The target is a lipocalin-like domain-containing protein from Flavobacteriaceae.

Target sequence: MKKYFLSVFSLVLLLAACSTDGDDNNEANDASSLVGTWAMTDVRFDDDPNNTSLNLADEIVDALVMENCFLVNFTFNADGTASADNKVNYLEVNAGPNGLDVPCPTQSDIESTLWSLNGNQLTFINDNQEEETITIQLDGNTLIIAGEDIDANNYTGAEVVFTKQ

Starting minibinder sequence: MEIVEAENYEELEEYLRRNNYPSFNVEPDDEYEYEVVKPPFSDLPIIMRELREAGFEFVSLRVVEDEDGTPKVVAIFRRRRR

Folding the sequences together gives this model.
């Protein structure tokens, strides 16, 4: 279990979220472009042009997406809060007679944070209670985040693709 | 990446029990030897290809937390003992 440093509130983010008098129109526009719920629909791994065989990772993600089951969901709220709904810890995959058996997990790990967006620079409070800024790719209903920014231990070298729900 | 070889089902079960892993629903079968691998999720395509080339087939996969709380993939493969 990890400790959180509670010594740092992003007071600026809280004040921006609590500023309902409409003085900050530029942040409202940035917030509106990312506000909503985003589901992981694809993971793009490093290119292997000679790989024609079935790979386990693509099969797992594809099976879940076909069942409208998304292992990772981000929700960004207009009030400057965000949450992540992550089913990864509850993933169970078994080989079966007709291919992979990948039931949609019914449990999730929920994490919450504060966020702000300036152009393509997403800033949030990380697990160490420090501000962290990552570069995102946001185009309409598609959000792409480098895998190392999602989970460096599992997704380094990949792009993780989210679709607005 | 850690790779664990088990010459039979009994060795596999002892390894899983020793690590307090959840059930992998592996049916006992004395005709097989097993490999347990713990790759990053993004390495699964490469690992699957390499193990298939060595004659292994996928059995099951779970995600477990390491001592830091970081999710880790644990995947079990098997092939008939030669």
């Amino acid at each position: 279990m990890k400790k959180y440093f509670l010594s740092v509130f992003s007071l600026v983010l809280l004040l921006a979220a609590c500023s309902t008098d409409g003085d900050d129109n530029n942040e409202a526009n940035d917030a509106s472009s990312l506000v909503g719920t985003w589901a992981m629909t694809d993971v793009r791994f490093d290119d292997d042009p000679n790989n024609t065989s079935l790979n386990l990772a693509d099969e797992i993600v594809d099976a879940l997406v076909m069942e409208n089951c998304f292992l990772v969901n981000f929700t960004f709220n207009a009030d400057g809060t965000a949450s992540a709904d992550n089913k990864v810890n509850y993933l169970e995959v078994n080989a079966g007679p007709n291919g992979l058996d990948v039931p949609c997990p019914t449990q999730s790990d929920i994490e919450s944070t504060l966020w702000s967006l300036n152009g393509n620079q997403l800033t949030f409070i990380n697990d160490n209670q420090e501000e962290e800024t990552i570069t995102i790719q946001l185009d309409g209903n598609t959000l792409i985040i480098a895998g190392e920014d999602i989970d460096a231990n599992n997704y380094t070298g990949a792009e993780v693709v989210f679709t607005k729900q | 990446m850690e790779i664990v070889e088990a010459e039979n089902y009994e060795e596999l079960e002892e390894y899983l029990r020793r690590n307090n892993y959840p059930s992998f629903n592996v049916e006992p079968d004395d005709e097989y030897e097993y490999e347990v691998v713990k790759p990053p999720f993004s390495d699964l395509p490469i690992i699957m290809r390499e193990l298939r080339e060595a004659g292994f087939e996928f059995v099951s996969l779970r995600v477990v937390e390491d001592e830091d709380g970081t999710p880790k993939v644990v995947a079990i493969f098997r092939r008939r003992r030669r």

The structures and binding effects described here are computed, so they are plausible estimates rather than measurements.

Swapping the binder's serine 60 to glycine and arginine 62 to serine is predicted to weaken binding greatly. On the binder's third strand, Ser60 rests against target Asn94, while Arg62 lies against target Glu92 and hydrogen-bonds to Asn94 and the Val93 backbone. The smaller replacements only graze this target strand, and glycine may also loosen the binder's own.

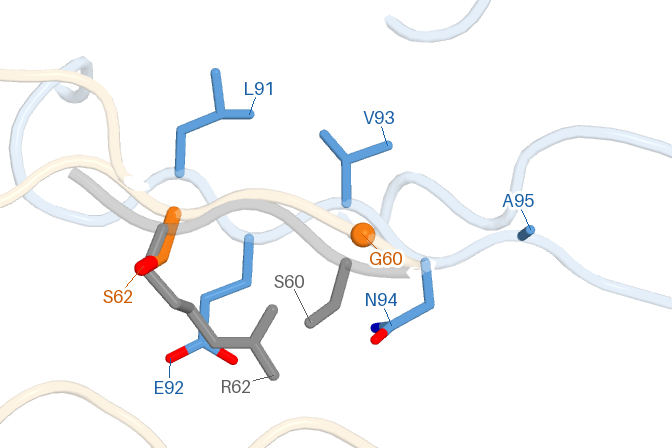
Arginine 62 to serine and serine 60 to glycine beside target Leu91 through Ala95, with old side chains gray, new ones orange and target residues blue. Each close-up shows one of several predicted models, with close polar atoms joined by dashes; some don't hold up in repeat predictions, and the text doesn't count them.

Changing serine 60 to tyrosine and arginine 62 to asparagine is computed to be highly unfavorable. No reliable bound arrangement emerges, so the cause is uncertain. Both designs remove Arg62, suggesting that its reach and hydrogen bonds matter, though neither separates it from position 60.

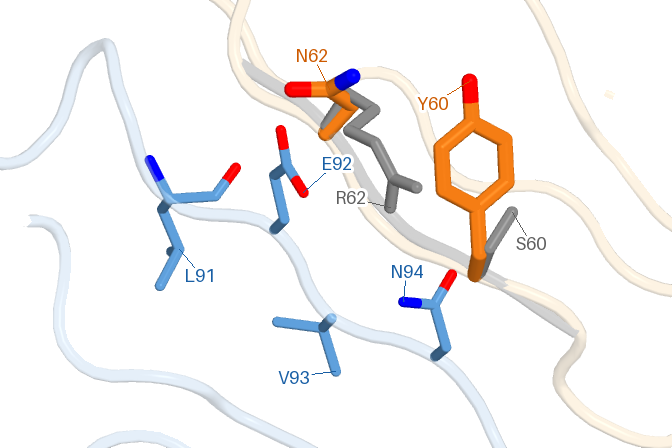
Arginine 62 to asparagine and serine 60 to tyrosine, overlaid on the earlier pose beside target Leu91 through Asn94.

Phenylalanine 41 to leucine with arginine 52 to lysine, both in the binder's second helix, leaves predicted binding about the same. Phe41 contacts target Phe45, Ala57, Asn154 and Tyr155, whereas leucine only brushes Tyr155. Either residue at 52 hardly reaches target Leu54. The contacts do not explain why the loss costs so little.

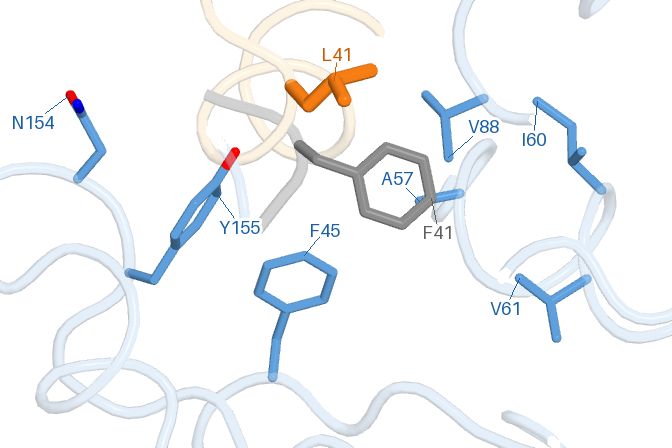
Phenylalanine 41 to leucine near target Phe45, Ala57, Asn154 and Tyr155.

Serine 42 to glutamine, together with valine 63 to isoleucine, is computed to be roughly neutral. In the helix, Gln42 gives up serine's hydrogen bonds to target Asn154 but spreads across Asn154, Tyr155 and Thr156. On the strand, Ile63 keeps target Asn89 and loses Val88 and Leu91. The gains and losses may cancel, and the starting design remains the current lead.

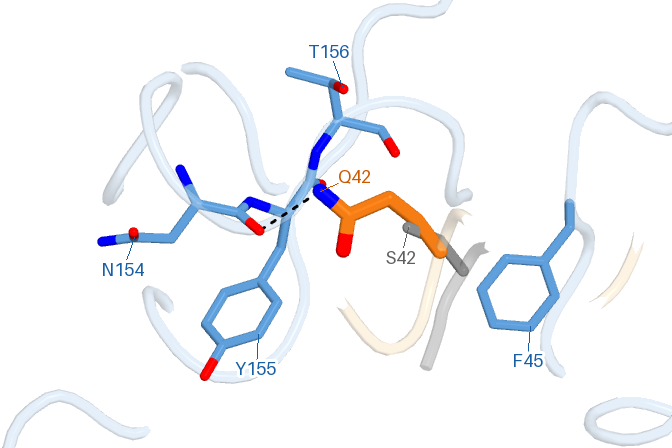
Serine 42 to glutamine with target Phe45, Asn154, Tyr155 and Thr156.

The swap of phenylalanine 58 to tyrosine is predicted to weaken binding sharply, leaving no dependable pose. This third-strand ring sits among target Leu56, Val93, Asn94, Ala95 and Leu100. That mostly hydrophobic site probably cannot accommodate an added hydroxyl.

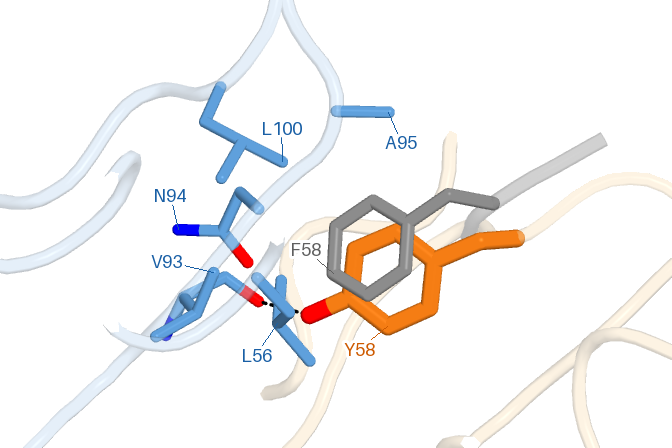
Phenylalanine 58 to tyrosine among target Leu56, Val93, Asn94, Ala95 and Leu100.

Next door, valine 59 to leucine makes little predicted difference and is not kept. Both residues form a backbone hydrogen bond with target Ala95, which plausibly makes the side chain less important.

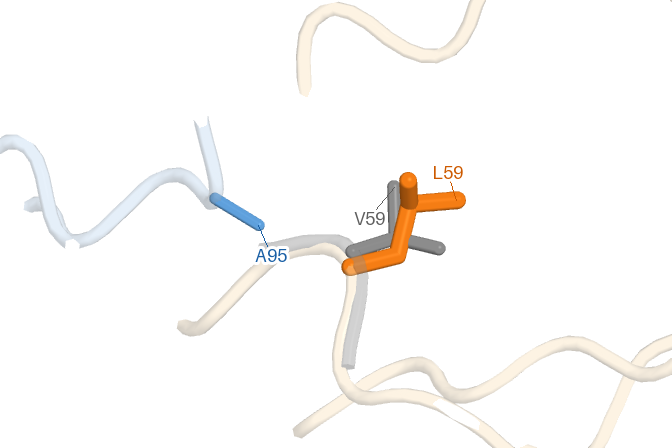
Valine 59 to leucine beside target Ala95.

Combining phenylalanine 58 to asparagine with valine 59 to alanine is computed to be very unfavorable. The complex cannot be placed with confidence. A small polar residue at 58 would poorly cover the hydrophobic patch around target Leu56 and Leu100, although alanine's weaker preference for strands could also contribute.

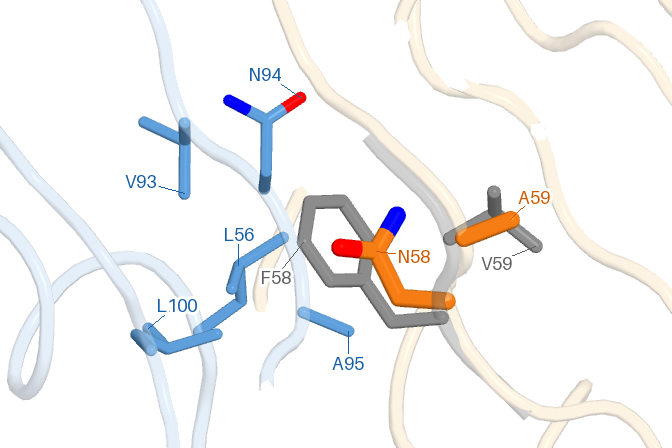
Phenylalanine 58 to asparagine and valine 59 to alanine, overlaid on the earlier pose near target Leu56, Val93, Ala95 and Leu100.

Valine 73 to asparagine, on the binder's fourth strand, is predicted to strengthen binding. Valine makes no consistent target contact, whereas the new amide hydrogen-bonds to target Asn154, a likely source of the gain. Binder Phe41 also picks up target Leu91, while binder Val63 loses Val88 and Leu91. This design becomes the current lead.

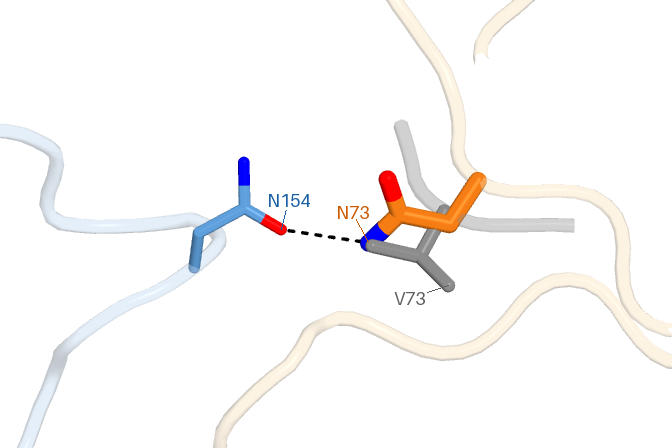
Valine 73 to asparagine beside target Asn154.

Predicted binding weakens with leucine 61 to serine, on the third strand. The backbone hydrogen bond to target Val93 survives, but the packing against it disappears. The binder shifts, and its Phe41 leaves target Ala57 and Asn154 for Ile60 and Val93. Leucine's nonpolar bulk seems to help seat the strand.

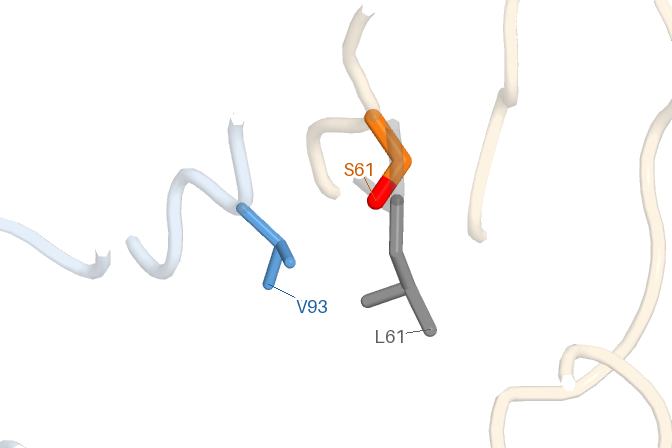
Leucine 61 to serine beside target Val93.

Phenylalanine 41 to arginine plus valine 63 to isoleucine is computed to be unfavorable. Arg41 forms a salt bridge with target Asp151 and touches Asn153, but abandons the ring's contacts with Ala57, Leu91, Asn154 and Tyr155. Ile63 meets target Asn89 just as valine does, so the charge at 41 is the likelier, though unisolated, cause.

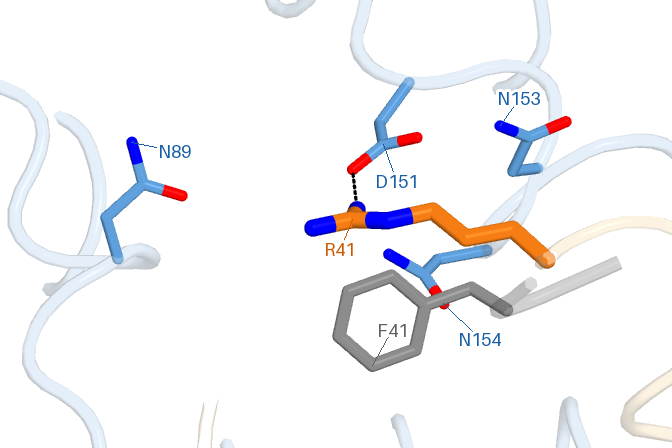
Phenylalanine 41 to arginine, with the old binder overlaid on the new pose near target Asp151, Asn153 and Asn154.

Serine 42 to lysine and proline 45 to glycine together are predicted to strengthen binding. Lys42 keeps the backbone hydrogen bond to target Asn154 and lays its long side chain against target Phe45, Asn153, Asn154 and Thr156. Further along the helix, Gly45 only skims target Asn55, where proline packs, and binder Asn73 loses its hydrogen bond. Broader coverage by lysine or relief of proline's constraint could explain the gain. Both swaps join the current lead.

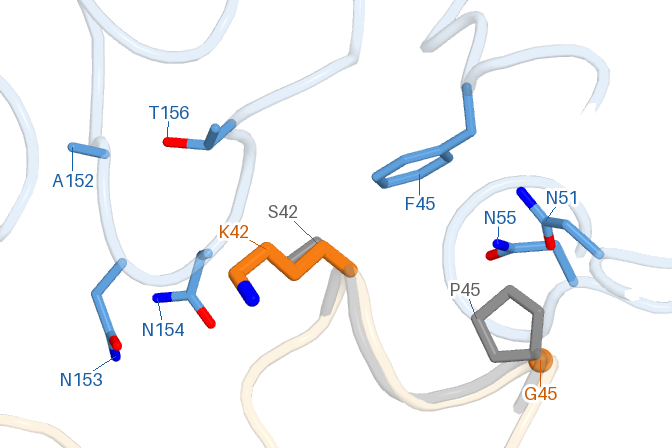
Serine 42 to lysine and proline 45 to glycine near target Phe45, Asn55, Asn153, Asn154 and Thr156.

A large predicted loss of binding follows proline 40 to phenylalanine with phenylalanine 41 to leucine. Pro40, in the loop before the helix, rests on target Asn153 and Asn154. Phe40 instead takes over Phe41's contacts with target Val88 and Leu91, while Leu41 lies against Ala57 and Ile60. The binder moves, and its Lys42 loses target Phe45 and the backbone bond to Asn154. Since Leu41 is tolerated in an earlier design, replacing proline is the stronger suspect.

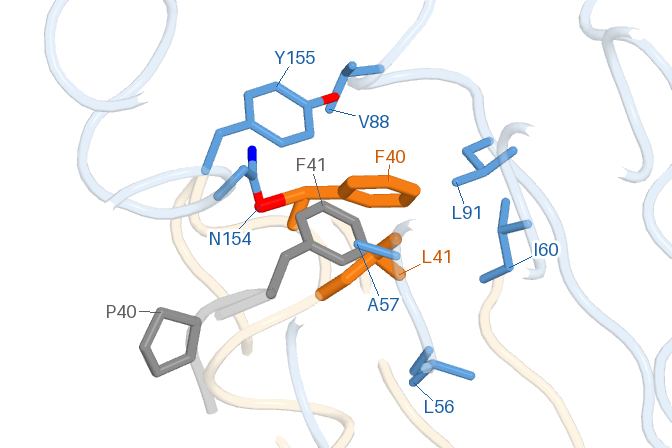
Proline 40 to phenylalanine and phenylalanine 41 to leucine near target Ala57, Ile60, Val88, Leu91 and Asn154.

Leucine 61 to asparagine with proline 71 to lysine is predicted to weaken binding. Like serine, Asn61 keeps the backbone bond to target Val93 but loses the packing, again suggesting a need for a nonpolar side chain. On the fourth strand, Lys71 retains target Asn89 but loses proline's contact with Lys3. A new salt bridge from binder Arg62 to target Glu92 apparently does not compensate.

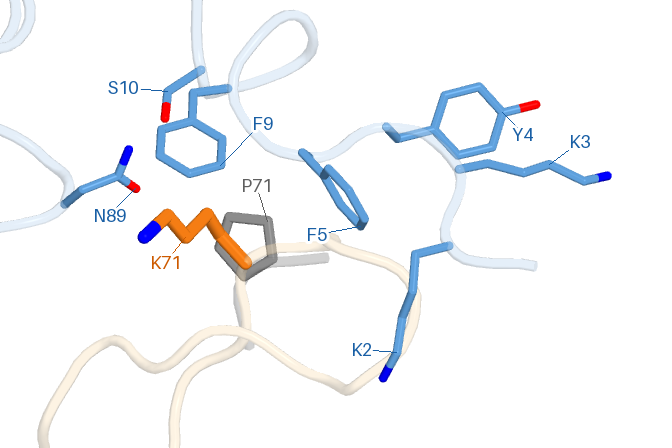
Proline 71 to lysine near target Lys3 and Asn89.

Pairing phenylalanine 41 to leucine with methionine 48 to arginine is computed to be favorable. Leu41 holds target Asn154 and Tyr155 but releases Ala57, Val88 and Leu91. In the same helix, Arg48 preserves methionine's packing on target Leu56 and adds a salt bridge to Glu59, and binder Asn73 regains its bond to Asn154. Arginine's nonpolar stem and charged tip suit this spot, though its share of the gain is not isolated. The current lead takes both swaps.

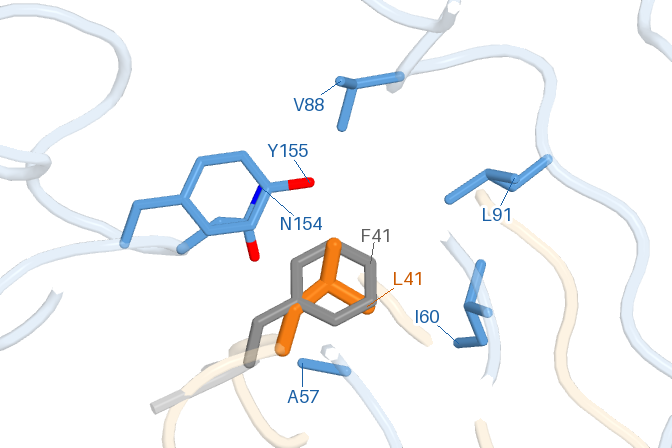
Phenylalanine 41 to leucine near target Ala57, Val88, Leu91, Asn154 and Tyr155.

Arginine 52 to glutamate is predicted to weaken binding and is not kept. Arginine only grazes target Leu54 and glutamate makes no lasting contact, so contacts explain little. Repulsion from this acidic target is plausible, and fits the tolerance of lysine here.

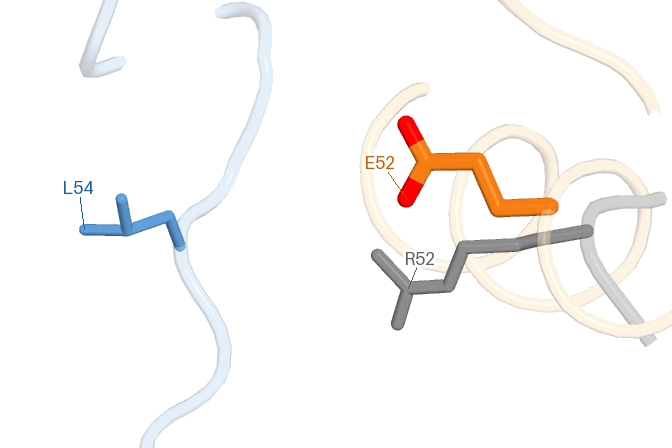
Arginine 52 to glutamate near target Leu54.

The best design carries Leu41, Lys42, Gly45, Arg48 and Asn73. It is predicted to bind far more strongly than the start, with a confidently modelled interface.

Final sequence: MEIVEAENYEELEEYLRRNNYPSFNVEPDDEYEYEVVKPPLKDLGIIRRELREAGFEFVSLRVVEDEDGTPKNVAIFRRRRR

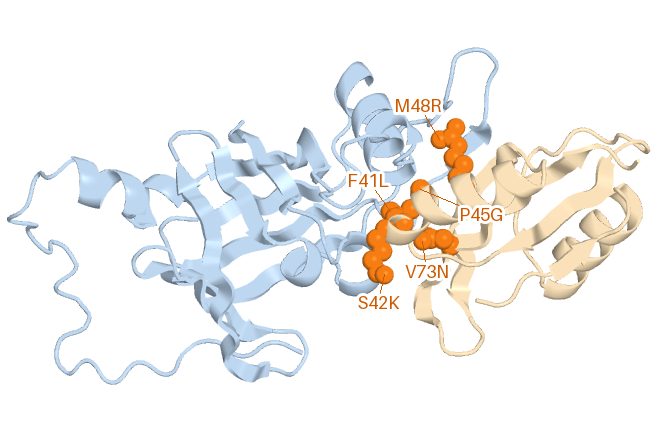
The whole final complex, with the target pale blue, the binder pale orange and side chains that differ from the start as orange spheres.

The predictions favor a binder strand that pairs through the backbones of positions 59 and 61 with target Ala95 and Val93. It needs phenylalanine at 58 for the patch around target Leu56 and Leu100, a nonpolar residue such as leucine at 61, and probably arginine at 62 to reach target Glu92 and Asn94. Around target Asn154, they favor proline at binder position 40, leucine or phenylalanine at 41, and a hydrogen-bonding asparagine at 73. In the helix, Lys42 is favored alongside Gly45, and Arg48, which spans target Leu56 and Glu59, alongside Leu41. Avoid polar groups at 58 and 61 and negative charge at 52, and treat a bulky ring at 40, arginine at 41 and the loss of Arg62 as likely liabilities.